# Side-chain replacements in a minibinder against MliC

A loop lysine, held through hydrogen bonds by two binder residues, marked the modelled binding site on MliC, the membrane-bound lysozyme inhibitor of c-type lysozyme from Flavobacteriaceae.

Target sequence: MRIVSFILFVGLLHSCCTTKEKMTNDFTSGTIVHSTDENDCAYTIKVSNTENVLYLDPINLENMYMKDGLKVQFQYKSLKMKNRCNKANPISLTKMTKE

Starting minibinder, 94 residues: QKVLKEKEFEYSDGTTDYTVTIKKAVLDDDILSFEIAVTYEEDGEEKTKTFKGKMDVEDGEILEFEPEDNYMGYISAALEAFDVLQIRAMKLLQ

Predicted structure:
Amino acid sequence: MRIVSFILFVGLLHSCCTTKEKMTNDFTSGTIVHSTDENDCAYTIKVSNTENVLYLDPINLENMYMKDGLKVQFQYKSLKMKNRCNKANPISLTKMTKE
Amino acid sequence: QKVLKEKEFEYSDGTTDYTVTIKKAVLDDDILSFEIAVTYEEDGEEKTKTFKGKMDVEDGEILEFEPEDNYMGYISAALEAFDVLQIRAMKLLQ
């Protein structure tokens, strides 16, 4: 009995090609910083323990975290867009908790 | 000037399921103008939020992004649409 069974295994080769955006699965520590300078973002996150000072601009920061000096742990995605303020790179938060 | 047809997909942040609708978008040269609607259920009530924006499709840079508010979940759902938009727009340019 000869059955020519041509089984096409379409292996879904998910070649991850989204290398331009940095996604973090680990929690990052930082401090919420409030500024009244009209040329700055009102709230940014200063990232803890970096070699160079790093500020992030969380475009979706919820009101409960809008407190100067608040210590937070968070996960985020970097956004490919122009900075909204000079010092801080724009991010979208995916998780956040008070430290 | 080219037009991308409406496209819909589902997204989950692990807690909430969102229906993401990429409305009809217009590609003029390399600049894609788009609107995204995100629909989800909260406390038994259906909610829809819209986001408008512009993208330079050559490099994927978001030139404008105007969310209605900063609720973390539906903004994450809208951001999933950006890769879809770039891929679809690049196919129209080829």

That lysine, target Lys80, bonded to binder Asp59 and to Ile62 in strand 7. The binder's helix 1 lay against target Ile59, Asn60, Glu62, Leu79, Leu93 and Thr94. Each round altered the parent sequence, meaning the best design up to that point. All structures and binding effects were computed, not measured, and may be mistaken.

## Round 1: Ser76Leu

Binder Ser76, in helix 1, only grazed target Ser92 and Leu93. Following Ser76Leu, predicted binding was greatly enhanced, and the replacement was kept. Leucine rested against target Thr94, probably burying a part of that strand that serine was too small to cover.

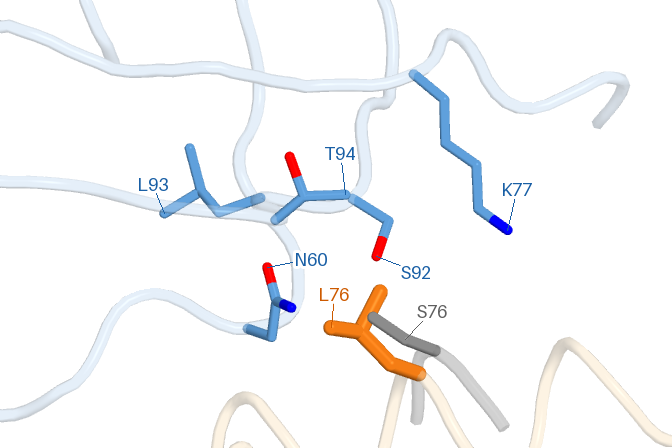
Ser76Leu is shown with the old side chain gray, the new one orange, and target residues including Ser92, Leu93 and Thr94 blue. Each close-up shows one of several predicted models, with close polar atoms joined by dashes; a bond that most other predictions lack is treated as absent in the text.

## Round 2: Met72Lys

Binder Met72, in helix 1, lay against target Glu62 and Leu93 and made a backbone hydrogen bond to Glu62. Swapping in Met72Lys left a much weaker predicted binder, so methionine stayed. The variant could not be placed reliably. Despite the nearby glutamate, a charge probably suited this partly nonpolar patch poorly.

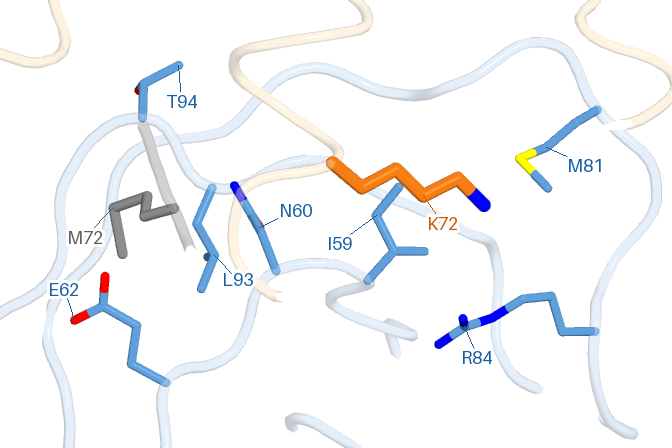
Met72Lys is overlaid on the earlier pose beside target Glu62, Leu93 and Thr94.

## Round 3: Ile62Ala

Binder Ile62 paired backbones with target Lys80 and leaned on Met81. By the model's reckoning, the Ile62Ala variant bound far more weakly than the parent sequence, and it was dropped. No dependable pose emerged. Alanine can make the same backbone bond, so the lost nonpolar bulk was the likely cause.

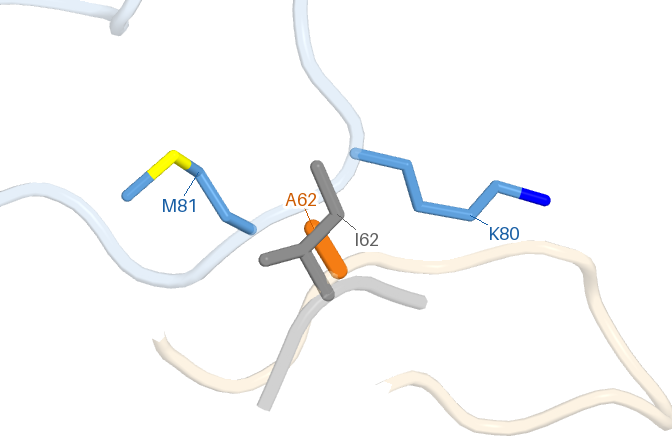
Ile62Ala is overlaid on the earlier pose beside target Lys80 and Met81.

## Round 4: Ile62Leu and Asn70Gln

Binder Ile62 touched target Lys80 and Met81, while binder Asn70, in a loop, met target Asn60 and hydrogen-bonded to the Leu61 backbone. With Ile62Leu and Asn70Gln, predicted engagement waned sharply, and neither was kept. The binding geometry became uncertain. Altered branching or a longer amide side chain could each have spoiled a close fit.

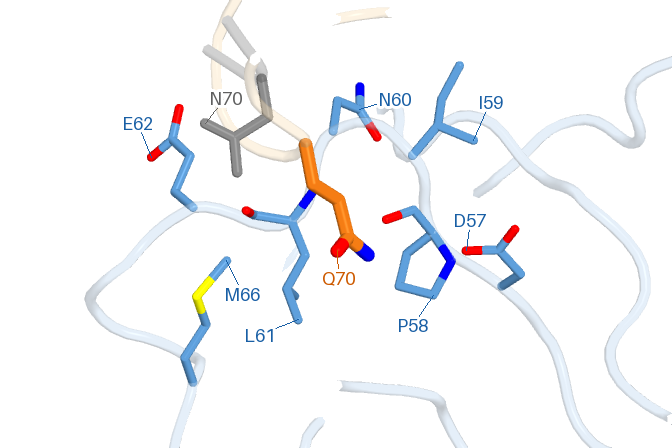
Asn70Gln is overlaid on the earlier pose near target Asn60, Leu61 and Glu62.

## Round 5: Gly60Ala and Tyr71Gly

Binder Gly60, in strand 7, brushed target Lys80, and the binder's loop residue Tyr71 rested on target Glu62. Introducing Gly60Ala and Tyr71Gly left predicted affinity about the same, and the parent sequence stood. Alanine still brushed Lys80, and glycine grazed target Asn60. The pose shifted and binder Met72 lost its backbone bond to Glu62, suggesting that neither this bond nor the tyrosine ring was essential here.

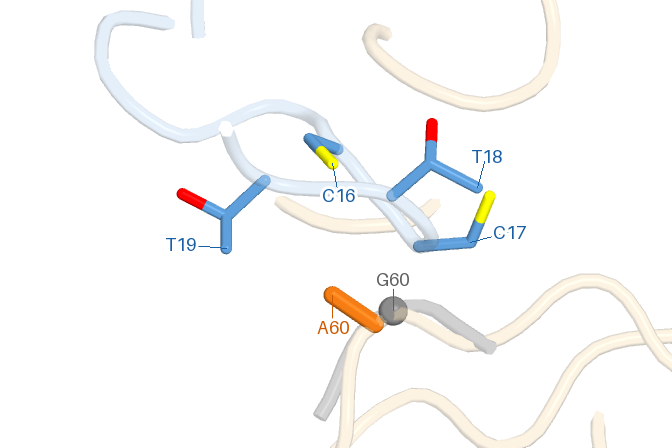
Gly60Ala is shown with target Cys16, Cys17, Thr18 and Thr19, the old binder overlaid on the new pose.

## Round 6: Phe65Lys

Binder Phe65 reached from a loop onto target Ile59. Phe65Lys, when placed in the parent sequence, shifted predicted binding very unfavorably and was discarded. The complex could not be modelled with confidence. A flexible, charged side chain was presumably a poor substitute for a ring covering isoleucine.

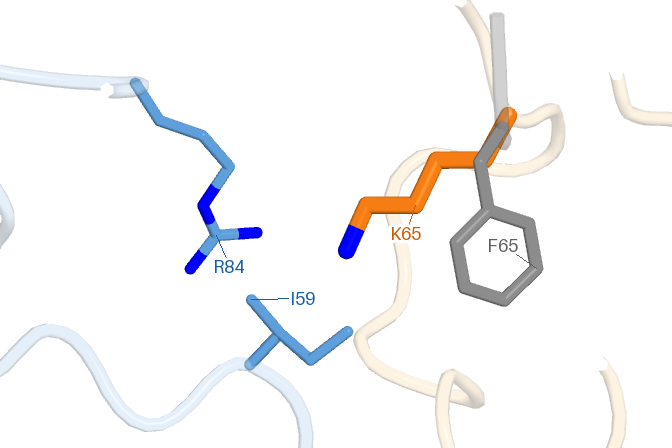
Phe65Lys is overlaid on the earlier pose near target Ile59 and Arg84.

## Round 7: Asn70Arg and Leu79Ile

Binder Asn70 contacted target Asn60 and Leu61, and binder Leu79, in helix 1, met the target's own Leu79. Following Asn70Arg and Leu79Ile, predicted binding was greatly reduced, and both were set aside. No reliable pose remained. Arginine may have been too long for the backbone bond, or isoleucine may have fitted the helix contact badly.

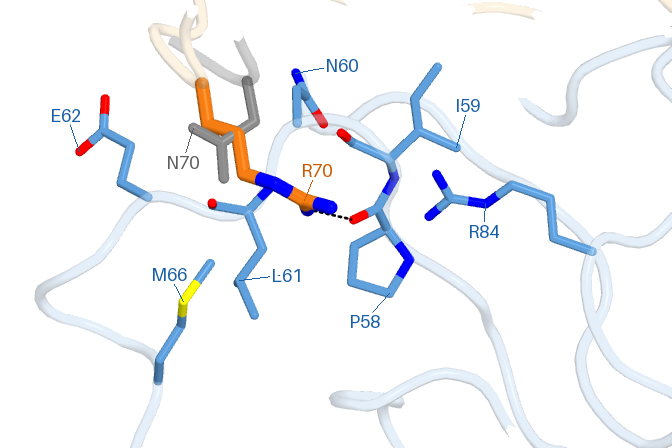
Asn70Arg is shown near target Asn60, Leu61, Glu62 and Met66.

## Round 8: Glu61Phe and Ile75Val

Binder Glu61, in strand 7, lay against target Lys80, and binder Ile75, in helix 1, against target Ile59 and Asn60. Swapping in Glu61Phe and Ile75Val gave a stronger predicted binder, which became the parent sequence. Phenylalanine spread across target Lys80, Met81 and Lys82, while valine kept isoleucine's partners. The ring's wider coverage plausibly helped, although neither replacement was tested alone.

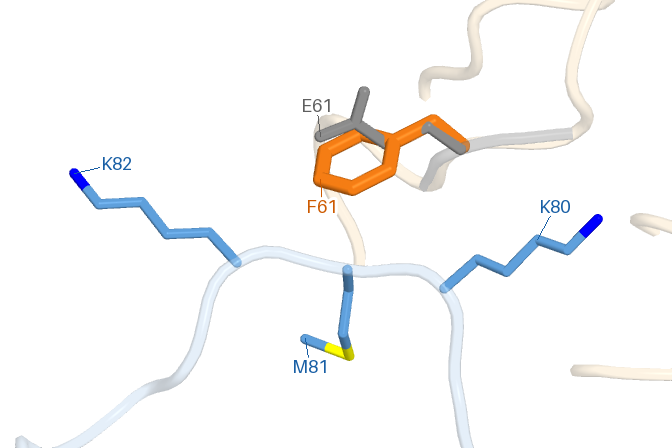
Glu61Phe is shown beside target Lys80, Met81 and Lys82.

## Round 9: Phe61Tyr and Tyr71Lys

Binder Phe61 covered target Lys80 through Lys82, and binder Tyr71 rested on target Glu62. By the model's reckoning, the variant with Phe61Tyr and Tyr71Lys bound more strongly, and both were carried forward. Tyr61 stayed against Lys80 and Met81 and hydrogen-bonded to the Lys82 backbone. Lys71 only skimmed target Asn60 and Glu62, while binder Asn70 gained a hydrogen bond to target Asn63. Either new bond could have contributed.

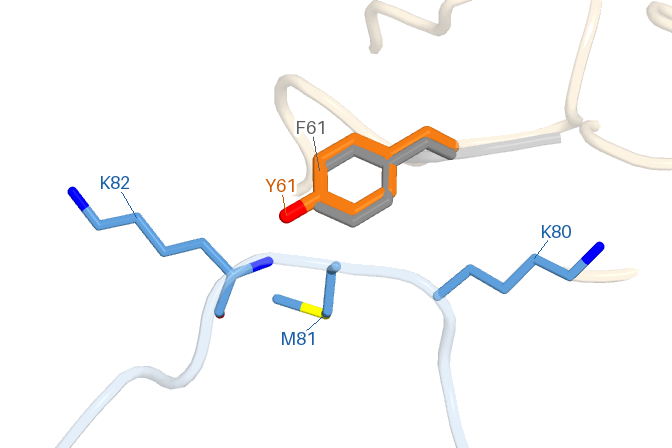
Phe61Tyr is shown beside target Lys80, Met81 and Lys82.

## Round 10: Gly60Glu and Tyr61Phe

Binder Gly60 grazed target Lys80, while binder Tyr61 covered Lys80 and Met81 and bonded to Lys82. With Gly60Glu and Tyr61Phe, predicted engagement waned steeply, and the pair was rejected. The variant had no trustworthy pose. Losing the tyrosine hydroxyl was one possible cause, and adding a side chain in place of glycine was another.

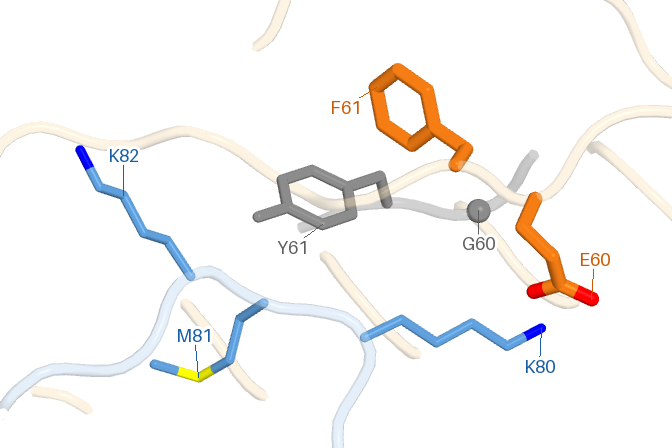
Tyr61Phe, made with Gly60Glu, is shown near target Lys80, Met81 and Lys82.

## Round 11: Tyr61Phe and Ile62Val

Binder Tyr61 and Ile62 together held the target loop from Lys80 to Lys82. Introducing Tyr61Phe and Ile62Val greatly lowered predicted affinity, so the parent sequence stood. Phenylalanine covered the loop without the hydroxyl bond. Valine still touched Met81 and made backbone bonds to both Lys80 and Lys82. The missing hydroxyl may have mattered, but the contacts did not explain so large a loss.

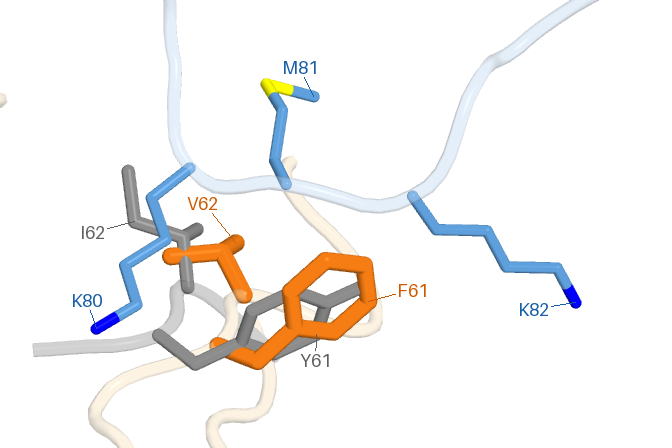
Tyr61Phe, made with Ile62Val, is shown near target Lys80, Met81 and Lys82.

## Round 12: Tyr61Phe and Ile62Leu

Binder Tyr61 bonded to target Lys82, and binder Ile62 leaned on target Met81. Tyr61Phe and Ile62Leu, when placed in the parent sequence, shifted predicted binding very unfavorably and were not kept. The ring stayed on the loop, and leucine retained the backbone bond to target Lys80. Both the Lys82 bond and position 62's contact with Met81 disappeared, and either loss may have been costly.

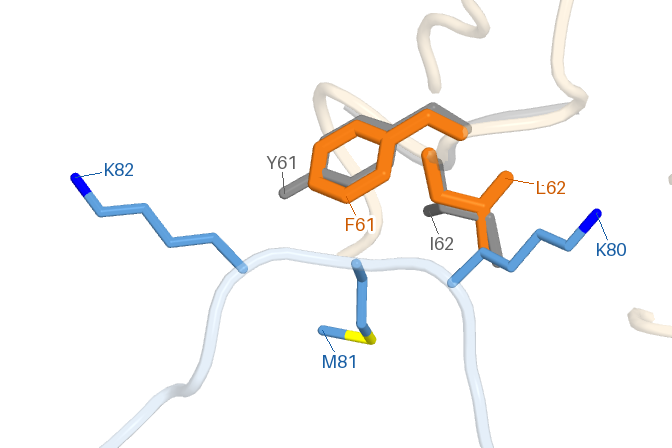
Tyr61Phe, made with Ile62Leu, is shown near target Lys80, Met81 and Lys82.

## Round 13: Gly60Pro and Leu79Ile

Binder Gly60 brushed target Lys80, and binder Leu79 met target Leu79. Following Gly60Pro and Leu79Ile, predicted binding was greatly reduced, and both were dropped. The binder's placement became uncertain. Proline may have distorted the strand, though Leu79Ile, shared with round 7, was also suspect.

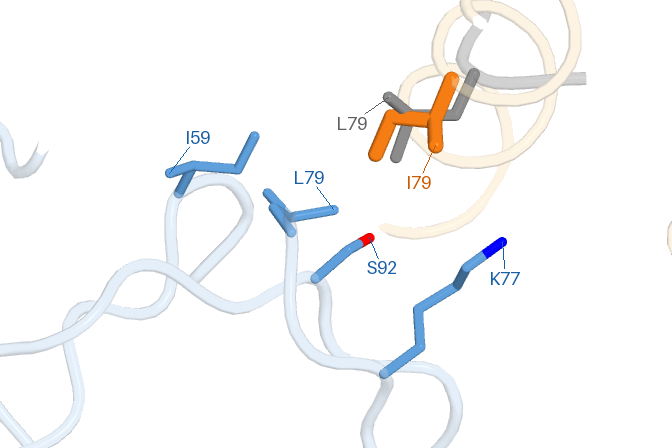
Binder Leu79Ile is shown near target Ile59, Lys77, Leu79 and Ser92.

## Round 14: Gly60Leu and Lys71Gly

Binder Gly60 lightly touched target Lys80, and binder Lys71 skimmed target Asn60 and Glu62. Swapping in Gly60Leu and Lys71Gly left a much weaker predicted binder, which was discarded. Both new residues made only glancing contact. Binder Asn70 lost its hold on target Asn60 and Leu61, and binder Met72 its backbone bond to Glu62. The loop may have loosened, but Gly71 had been tolerated in round 5, so leucine or the changed parent sequence probably played a part.

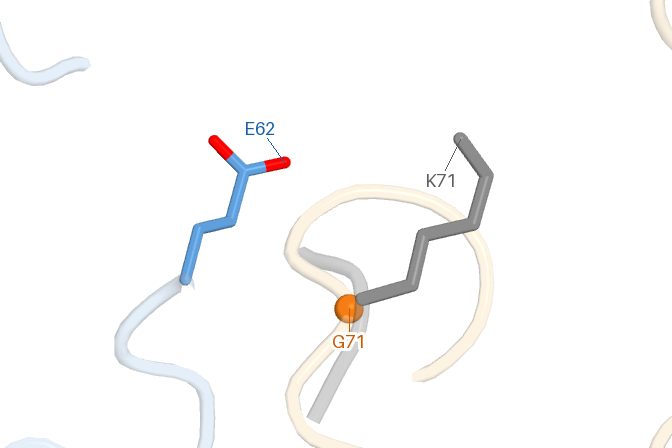
Lys71Gly is shown beside target Glu62.

## Round 15: Gly60Glu

Binder Gly60 sat just within reach of target Lys80. By the model's reckoning, the Gly60Glu variant bound about as well as the parent sequence, which was retained. Glutamate formed a salt bridge with Lys80, perhaps offset by the loss of hydrogen bonds from binder Asp59 to Lys80 and from binder Asn70 to target Asn63. This suggested that the decline in round 10 came from Tyr61Phe, alone or in combination.

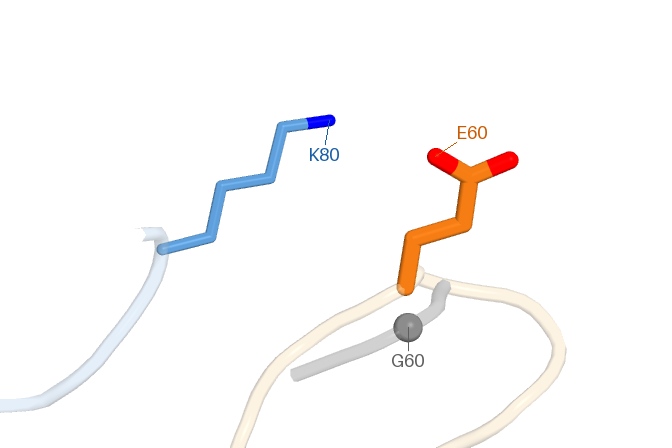
Gly60Glu is shown beside target Lys80.

## Round 16: Tyr61Gly and Met72Tyr

Binder Tyr61 spanned target Lys80 to Lys82. Binder Met72 lay against target Glu62, Leu93, Thr94 and Lys95, with backbone bonds to Asn60 and Glu62. With Tyr61Gly and Met72Tyr, predicted engagement waned sharply, and neither was kept. Gly61 merely grazed Lys80, and Tyr72 sat on target Ile59 and Asn60 instead. Binder Ile62 gained contact with Lys80, but binder Asp59 and Asn70 lost their bonds to Lys80 and Asn63, respectively. Uncovering two target patches at once probably explained the decline.

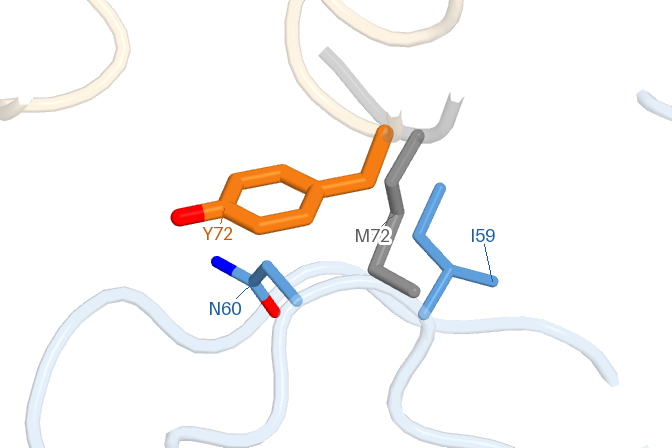
Met72Tyr is shown with target Ile59 and Asn60, the old binder overlaid on the new pose.

## The design with Glu61Tyr, Tyr71Lys, Ile75Val and Ser76Leu

The best design came from round 9. Its predicted binding was far better than that of the starting minibinder, and its interface was modelled with confidence.

Final sequence: QKVLKEKEFEYSDGTTDYTVTIKKAVLDDDILSFEIAVTYEEDGEEKTKTFKGKMDVEDGYILEFEPEDNKMGYVLAALEAFDVLQIRAMKLLQ

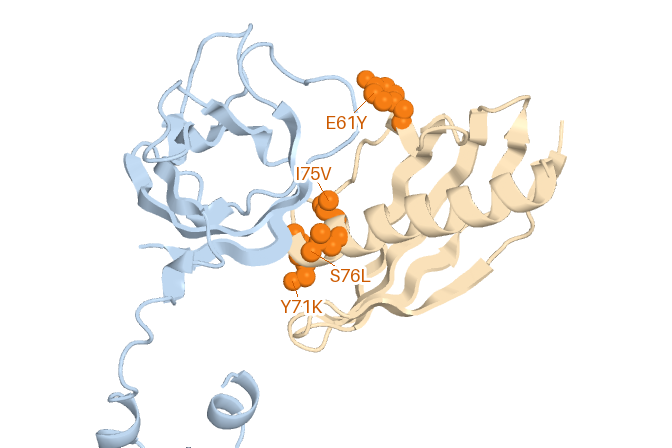
The final complex is shown with the target pale blue, the binder pale orange, and side chains that differ from the start as orange spheres.

At the target's Lys80 to Lys82 loop, the predictions favored tyrosine at binder position 61, offering a ring for coverage and a hydroxyl for the backbone, beside isoleucine at 62 and a backbone bond from Asp59. Along the target's Leu93 to Lys95 strand, they favored sizeable nonpolar side chains, methionine at binder position 72 and leucine at 76. Binder Phe65 and Val75 covered target Ile59, binder Leu79 met target Leu79, and the short amide of binder Asn70 bonded to target Leu61 and Asn63.

The predictions argued against lysine at binder positions 65 and 72 and alanine at 62. Replacing Tyr61, Asn70 or Leu79, or putting leucine or valine at 62, also fared badly, though only ever in pairs. Binder positions 60 and 71 tolerated some change, but variants with proline or leucine at 60 did poorly, and a salt bridge from there brought no net predicted gain.